Substitutions in a nanobody designed against FlgN

The target was the flagellar protein FlgN from Phyllobacteriaceae, possibly just one domain of it. The site covered two helical stretches, one carrying Arg16, Ala19 and Phe23 and the other Ser39, Leu42 and Arg45, plus the acidic loop between them. Nothing was tested at the bench, so all structures and binding effects here are predictions.

Target sequence: MSSLDTDDRVLKVLNRLDAVLDFENTALGTDPDFDVEASNVLKSRCLYELSTLTEAVQPEQMSGRHGEMLVAIRGKLERNTAKVKAHLDAVRKVTDLLRDAAQEAEADGTYTADQFYMREVI

Starting nanobody, the first running best: QVQLQESGGGLVQAGGSLRLSCAASGTTSSFNWMGWYRQAPGKERELVAGIKGKRETAYADSVKSRFTISRDNAKNTVYLQMNSLKPEDTAVYYCAAQDRSYDGALYWGQGTQVTVSS

Structure prediction before any mutation:
């Protein structure tokens, strides 16, 4: 198989990753029903496929053929990383609050964790 | 081959409304997600709205509360209701759909022009 066929497969994976990042970056923080874990699986699958396809490809060959797209995707990944971190920090803060409230309720005997709403955790 | 057919574009005055439709053919299975991108001259294509699964939606900040995306999975069709249109919404609007297959291929329509006049 020629390097041209590998090039085409790399391009297809990059296009798919680009779309997944567009959707997640637009939905995260604006849609409370957005399934972050499912989106992470899609991203991880794209990154794994890309890693596998590029094992036999030199870095300069990638840069020369896909450079503009790689720069664009790097920017989207950087923005995505920041948004995901902020989301996880928010979930962690709520989880910590509920854990502290449950521990206080157990000591007091009058409070349960069911009084807090936690449907946003995964 | 999967084909996406767009309709509903056109010329409208600012403050007006349009409804875009995109119907998919060439497959019997539903898509994982469907959505709309737009591209104005000299600008990069941007995701305007997307719908995934039953109710997972994404909206660009510039269109939030004015645009509503919906989907009819039985017909493999996605709709974009565009209200309170602004001249800044002028662009070619492209339908996009992600196949549910293992490869998750992304398909594109040919685009429909939306022009919003002052």
């Amino acid at each position: 198989m020629s390097s041209l066929d590998t090039d085409d497969r790399v391009l297809k994976v990059l296009n798919r990753l680009d779309a997944v990042l567009d959707f997640e970056n637009t939905a995260l923080g604006t849609d409370p029903d957005f399934d972050v874990e499912a989106s992470n699986v899609l991203k991880s699958r794209c990154l794994y496929e890309l890693s596998t396809l590029t094992e036999a490809v030199q870095p300069e060959q990638m840069s020369g053929r896909h450079g503009e797209m790689l720069v664009a995707i790097r920017g989207k990944l950087e923005r995505n990383t920041a948004k995901v971190k902020a989301h996880l920090d928010a979930v962690r803060k709520v989880t910590d609050l509920l854990r502290d409230a449950a521990q206080e309720a157990e000591a007091d005997g009058t409070y349960t964790a069911d009084q807090f709403y936690m449907r946003e955790v995964i | 081959q999967v084909q996406l057919q767009e309709s509903g574009g056109g010329l409208v005055q600012a403050g007006g409304s349009l409804r875009l439709s995109c119907a998919a053919s060439g497959t019997t299975s539903s898509f994982n997600w469907m959505g709309w991108y737009r591209q104005a001259p000299g600008k990069e294509r941007e995701l305007v709205a997307g719908i995934k699964g039953k109710r997972e939606t994404a909206y660009a900040d510039s269109v939030k509360s004015r645009f509503t995306i919906s989907r009819d999975n039985a017909k493999n069709t996605v709709y974009l209701q565009m209200n309170s249109l602004k001249p800044e919404d002028t662009a070619v609007y492209y339908c996009a759909a992600q196949d549910r297959s293992y490869d998750g291929a992304l398909y594109w329509g040919q685009g429909t022009q939306v022009t919003v006049s002052s």

Numbering is sequential along each chain, with no antibody scheme applied. Every substitution was in the binder.

The first variant, with leucine in place of Lys52, glutamine in place of Glu56 and proline in place of Tyr102, was predicted to bind worse. Lys52 had rested on the target's Phe23, while Glu56 had hydrogen-bonded to the backbone of the target's Asp35. No reliable pose emerged to show which substitution mattered.

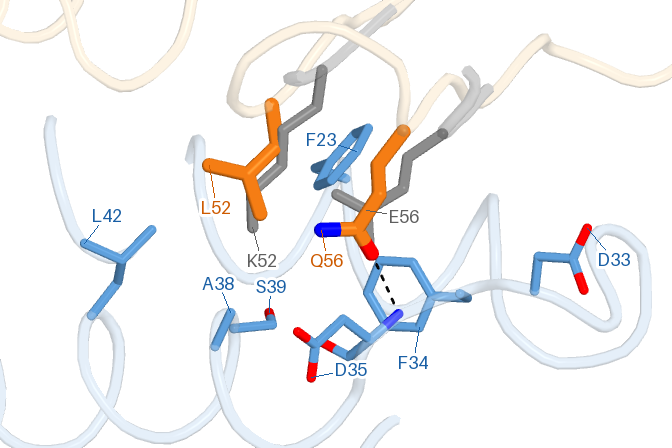
Leu52 and Gln56 near the target's Phe23 and Asp35, with old side chains gray, new ones orange and target residues blue. Throughout, dashed lines are the polar contacts of just the one model drawn; the text goes by what most predictions agree on, which may be fewer bonds.

Valine in place of both Ile51 and Glu56 was predicted to impair binding severely. Ile51 had only grazed the target's Phe23. Valine at 56 has no polar side chain to offer the target's loop, a possible cause, though the complex could not be modelled confidently.

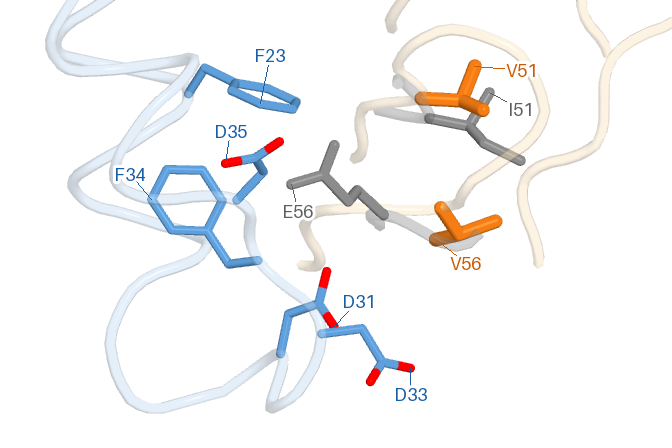
Val51 and Val56 with the target's Phe23, Phe34 and Asp35.

Aspartate in place of Asn32, proline in place of Lys52 and valine in place of Thr57 were computed to be very unfavorable. Thr57 had bonded to the target's Asp31 through its backbone, which valine retains. Proline restricts the backbone and may have distorted CDR2.

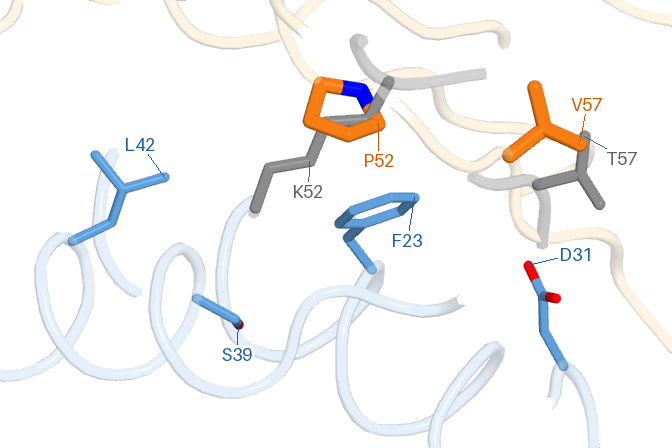
Pro52 and Val57 with the target's Phe23 and Asp31.

With histidine in place of Tyr59 and phenylalanine in place of Leu106, predicted binding was worse. Tyr59 had brushed the target's Thr26, and Leu106 had lain against its Ala19. The pose became uncertain, and those contacts did not explain why.

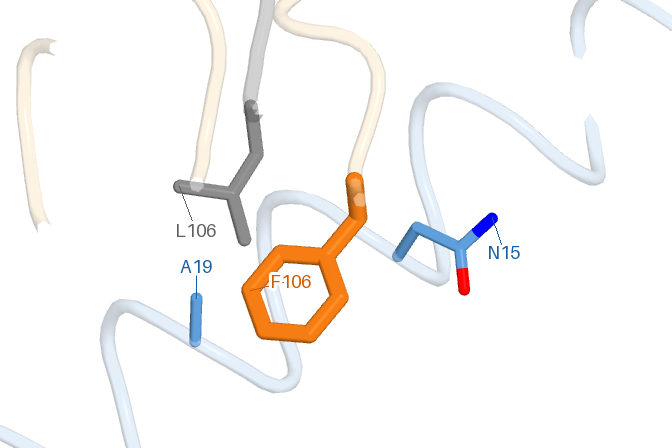
Phe106 beside the target's Asn15 and Ala19.

Threonine in place of Gly50 and aspartate in place of Gly104 were predicted to impair binding greatly. The glycines had sat just within reach of the target's Phe23 and Arg16, respectively. Crowding or lost flexibility was conceivable, but no dependable pose showed either.

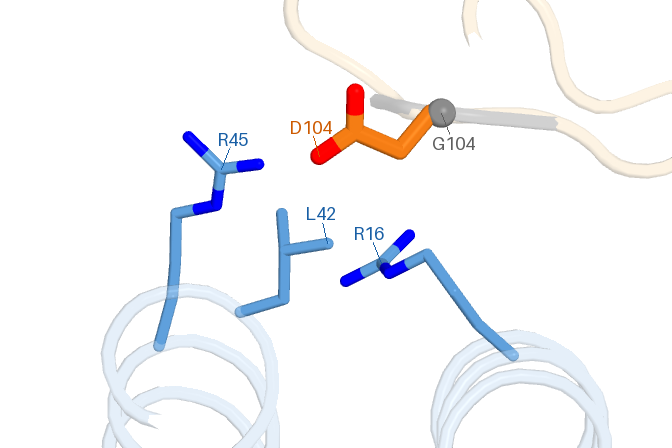
Asp104, laid onto the earlier pose, near the target's Arg16, Leu42 and Arg45.

Tyrosine in place of Trp33, arginine in place of Lys52 and proline in place of Tyr102 were predicted to improve binding. Tyr33 kept the contact with the target's Phe23 but gave up Ala19. Arg52 also stayed on Phe23, and its longer side chain reached the target's Leu42 and hydrogen-bonded to Ser39. Pro102 hardly engaged the target. Bridging the two helices plausibly outweighed the loss of a hydrogen bond from the binder's Tyr37 to the target's Asp22. This became the running best.

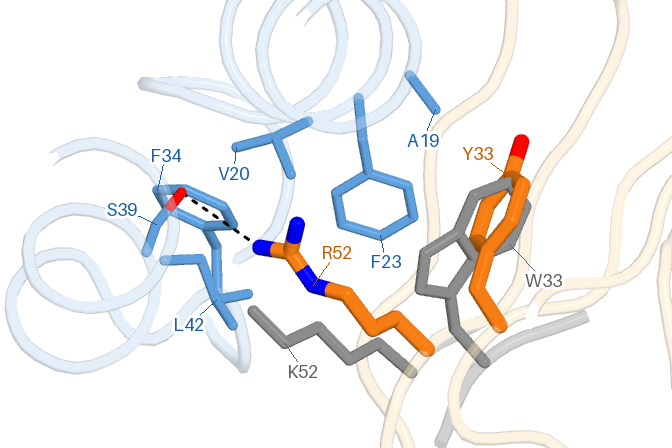
Tyr33 and Arg52 around the target's Phe23, Ser39 and Leu42.

Predicted binding was far worse with valine in place of Tyr33 and arginine in place of Tyr59. No trustworthy pose resulted. Tyr59 had been peripheral, but valine may have been too short to cover the target's Phe23 as the ring of Tyr33 had.

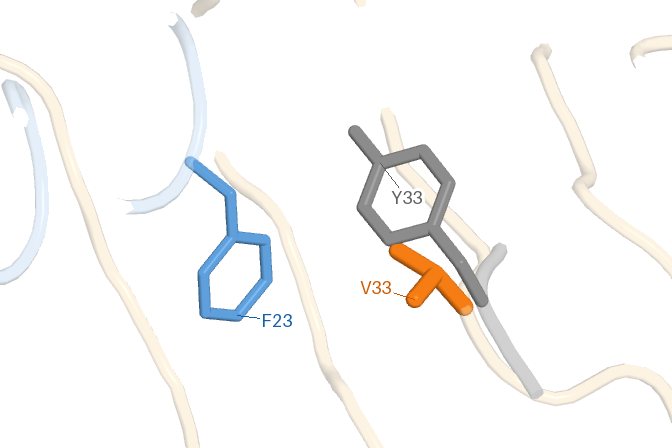
Val33 next to the target's Phe23.

Glutamine in place of both Glu56 and Gly104 was computed to be strongly unfavorable. Glu56 had touched the target's Phe23, Phe34 and Asp35, and Gly104 had skimmed its Arg16. Glutamine resembles glutamate in size and can still hydrogen-bond, so the cause was unclear.

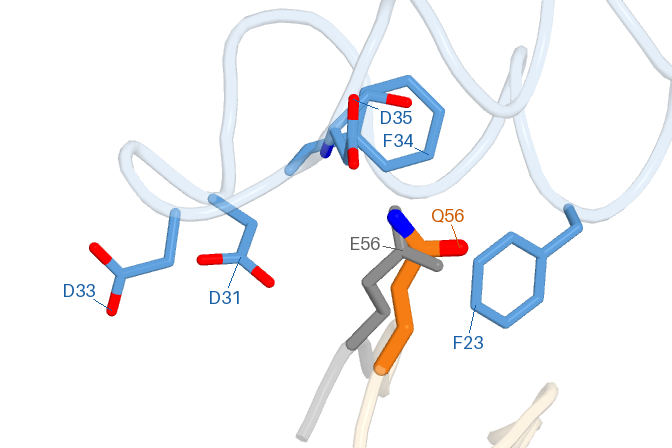
Gln56 with the target's Phe23, Phe34 and Asp35.

A variant with leucine in place of Arg52 and asparagine in place of Lys54 was predicted to bind much worse. Leucine cannot make arginine's hydrogen bond to the target's Ser39, and Lys54 had no steady contact. Without a credible pose, neither could be blamed.

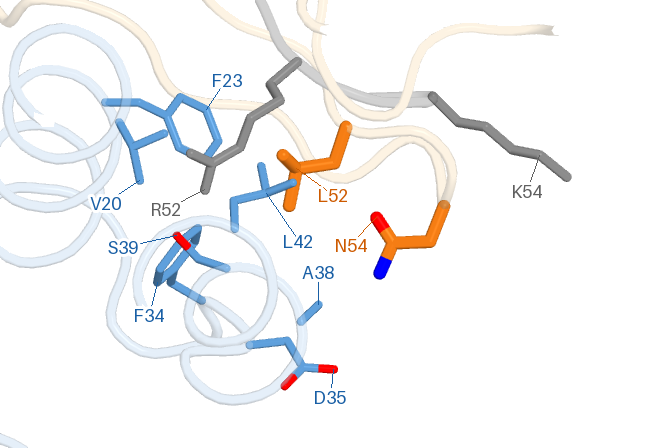
Leu52 and Asn54 with the target's Phe23, Ser39 and Leu42.

Leucine in place of Arg52, this time with isoleucine in place of Gln98, was predicted to bind better and became the running best. Leu52 lost the hydrogen bond but nestled among the target's Phe23, Ala38, Ser39 and Leu42, a mostly nonpolar patch suited to a hydrocarbon side chain. Ile98 lay against the target's Arg16, as glutamine had, and the binder's Tyr37 gained a hydrogen bond to the backbone of the target's Ala19. Given its earlier outcomes, Leu52 apparently depended on the substitutions around it.

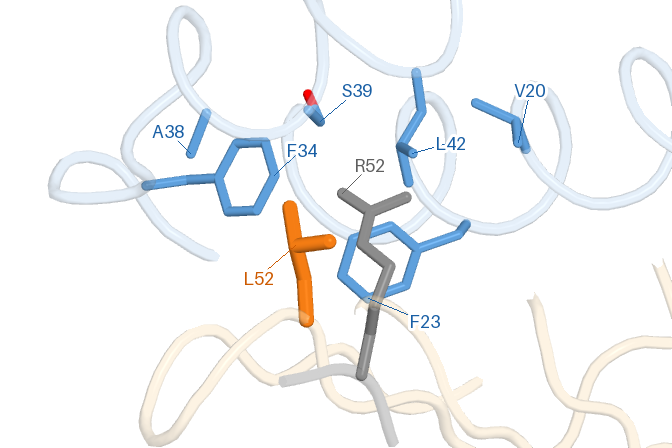
Leu52 among the target's Phe23, Ala38, Ser39 and Leu42.

Tyrosine in place of Glu56, threonine in place of Ala58 and alanine in place of Leu106 were predicted to impair binding sharply. All three sites had been in contact: Glu56 with the target's loop, Ala58 with its Phe23, Thr26 and Ala27, and Leu106 with its Asn15 and Arg16. Added bulk at the first two or lost bulk at the third could have been responsible.

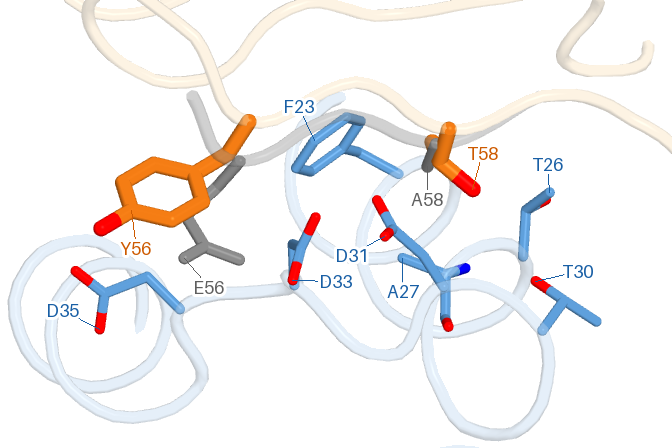
Tyr56 and Thr58 near the target's Phe23, Thr26, Ala27 and Asp35.

Methionine in place of Ala58 and tyrosine in place of Asp103 were computed to be highly unfavorable. The pose was unresolved, but methionine may not have fitted where alanine's methyl met the target's helix. Tyrosine also removed a negative charge near the target's Arg16, to which Asp103 had bonded through its backbone.

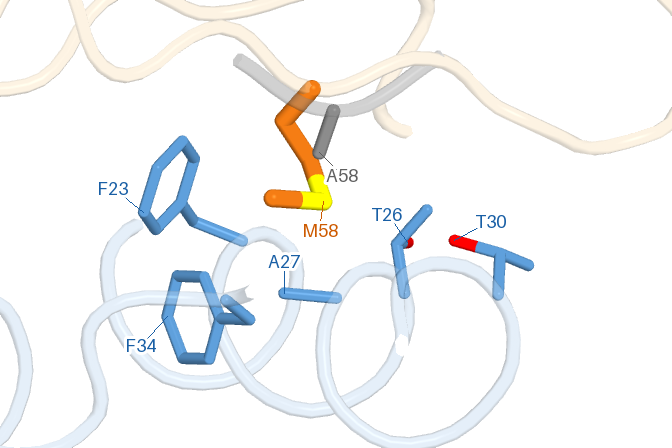
Met58 by the target's Phe23, Thr26 and Ala27.

The variant with tryptophan in place of Leu52 and histidine in place of Leu106 was predicted to bind far worse. It had no convincing pose. Tryptophan was perhaps too broad for the space between the target's Phe23 and Leu42, and histidine made the contact beside its Arg16 more polar.

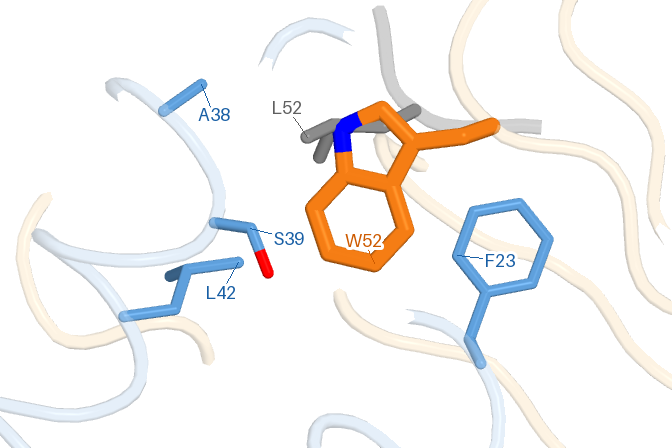
Trp52 with the target's Phe23, Ala38, Ser39 and Leu42.

Glutamine in place of Asn32, proline in place of Ile98 and histidine in place of Gly104 were predicted to impair binding heavily. Asn32 had been marginal, whereas Ile98 and the Gly104 backbone had both engaged the target's Arg16. Proline might have reshaped CDR3, though no firm pose supported this.

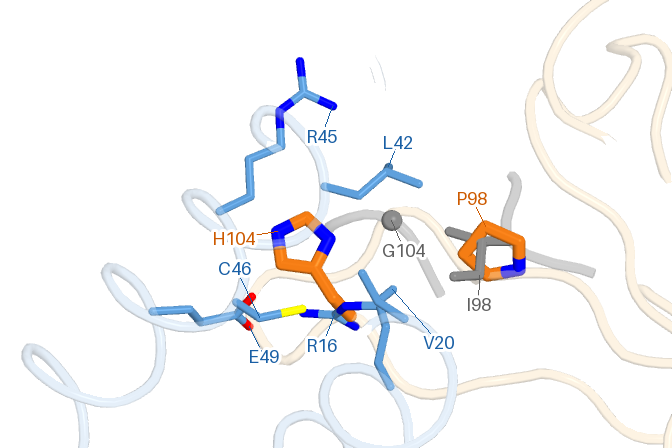
Pro98 and His104, laid onto the earlier pose, near the target's Arg16 and Arg45.

Predicted binding was also much worse with arginine in place of Asn32 and valine in place of Ala58. Asn32 had scarcely reached the target's Leu42. Valine's branch may have crowded the target's Phe23, Thr26 and Ala27, consistent with the other enlargements at 58, although none was tried alone.

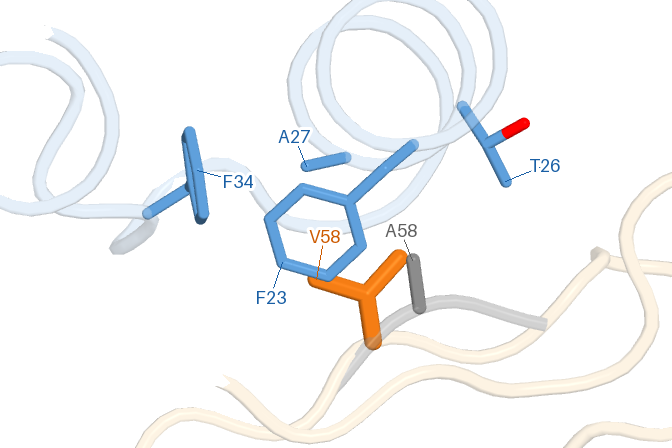
Val58 facing the target's Phe23, Thr26 and Ala27.

Glutamine in place of Glu56 and arginine in place of Gly104 were predicted to leave binding about the same. Gln56 kept the contacts with the target's Phe34 and Asp35 while removing a negative charge near its Asp31 and Asp35. Arg104 preserved the backbone hydrogen bond to the target's Arg16 but added nothing. Neither the charge at 56 nor glycine at 104 seemed essential here, and the running best stayed.

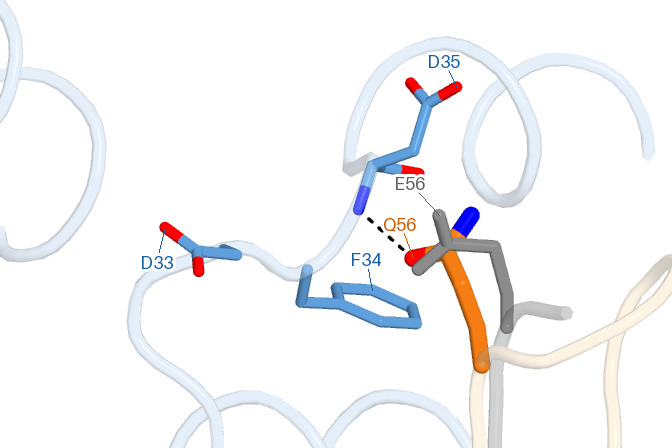
Gln56 beside the target's Phe34 and Asp35.

Glutamine in place of Gly104 and phenylalanine in place of Leu106 were computed to be favorable, giving a new running best. Gln104 kept the backbone bond to the target's Arg16 and reached the other helix, hydrogen-bonding to the Val41 backbone and lying against Leu42 and Arg45. The broader Phe106 covered the target's Ala19 as well as Asn15 and Arg16. Both had appeared in poorer variants, so the gain probably depended on their pairing or on the substitutions already retained.

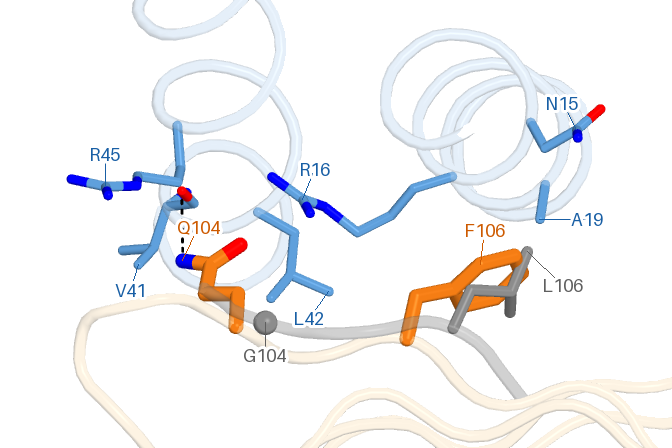
Gln104 and Phe106 with the target's Asn15, Arg16, Ala19, Val41, Leu42 and Arg45.

Histidine in place of Leu52 and tyrosine in place of Ala58 were predicted to impair binding drastically. Both original residues had pressed on the target's Phe23, and two rings may have overfilled that region. The binder could not be placed with confidence.

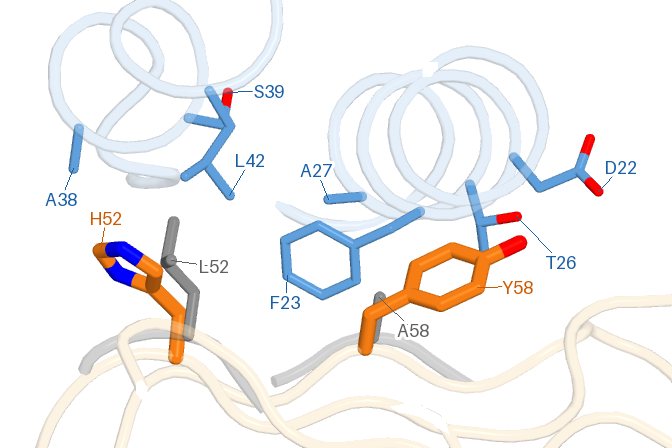
His52 and Tyr58, laid onto the earlier pose, around the target's Phe23.

With isoleucine in place of Leu52 and asparagine in place of Phe106, the design was predicted to bind far worse. Isoleucine branches closer to the backbone and might have fitted the target's Phe23 and Ala38 poorly, while asparagine gave up the ring that covered its Asn15, Arg16 and Ala19. The uncertain pose left both explanations open.

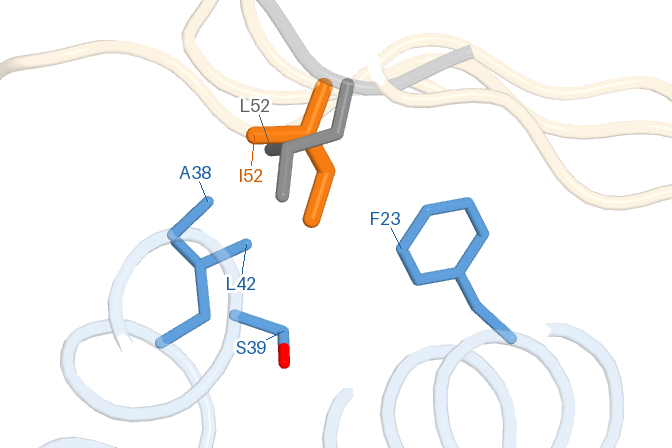
Ile52 with the target's Phe23, Ala38 and Ser39.

The overall best carried Tyr33, Leu52, Ile98, Pro102, Gln104 and Phe106. It was predicted to bind far better than the start, with moderate confidence in the interface.

Its sequence: QVQLQESGGGLVQAGGSLRLSCAASGTTSSFNYMGWYRQAPGKERELVAGILGKRETAYADSVKSRFTISRDNAKNTVYLQMNSLKPEDTAVYYCAAIDRSPDQAFYWGQGTQVTVSS

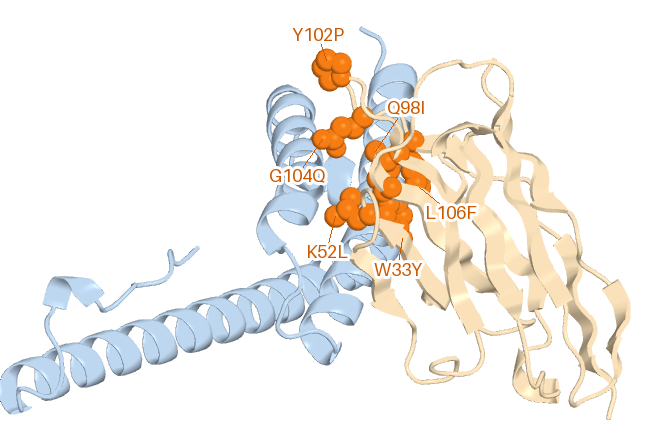
The whole complex, target pale blue and binder pale orange, with side chains that differ from the start as orange spheres.

The predictions favored a binder that surrounded the target's Phe23 with nonpolar surface: an aromatic ring at 33, leucines at 47 and 52, and a small alanine at 58. They also favored a CDR3 spanning both helices, with hydrophobic Ile98 and Phe106 against the target's Arg16, Gln104 hydrogen-bonding across the site, and Asp103 forming a salt bridge with the target's Arg45. At binder position 56, a glutamate or glutamine able to bond to the target's loop backbone appeared suitable.

The predictions argued against enlarging binder residue 58, putting rings or proline at 52, proline at 98, or small or polar side chains at 106. Since no substitution was tried alone, these preferences are inferences from combinations, and the same residue could fare differently with different neighbors.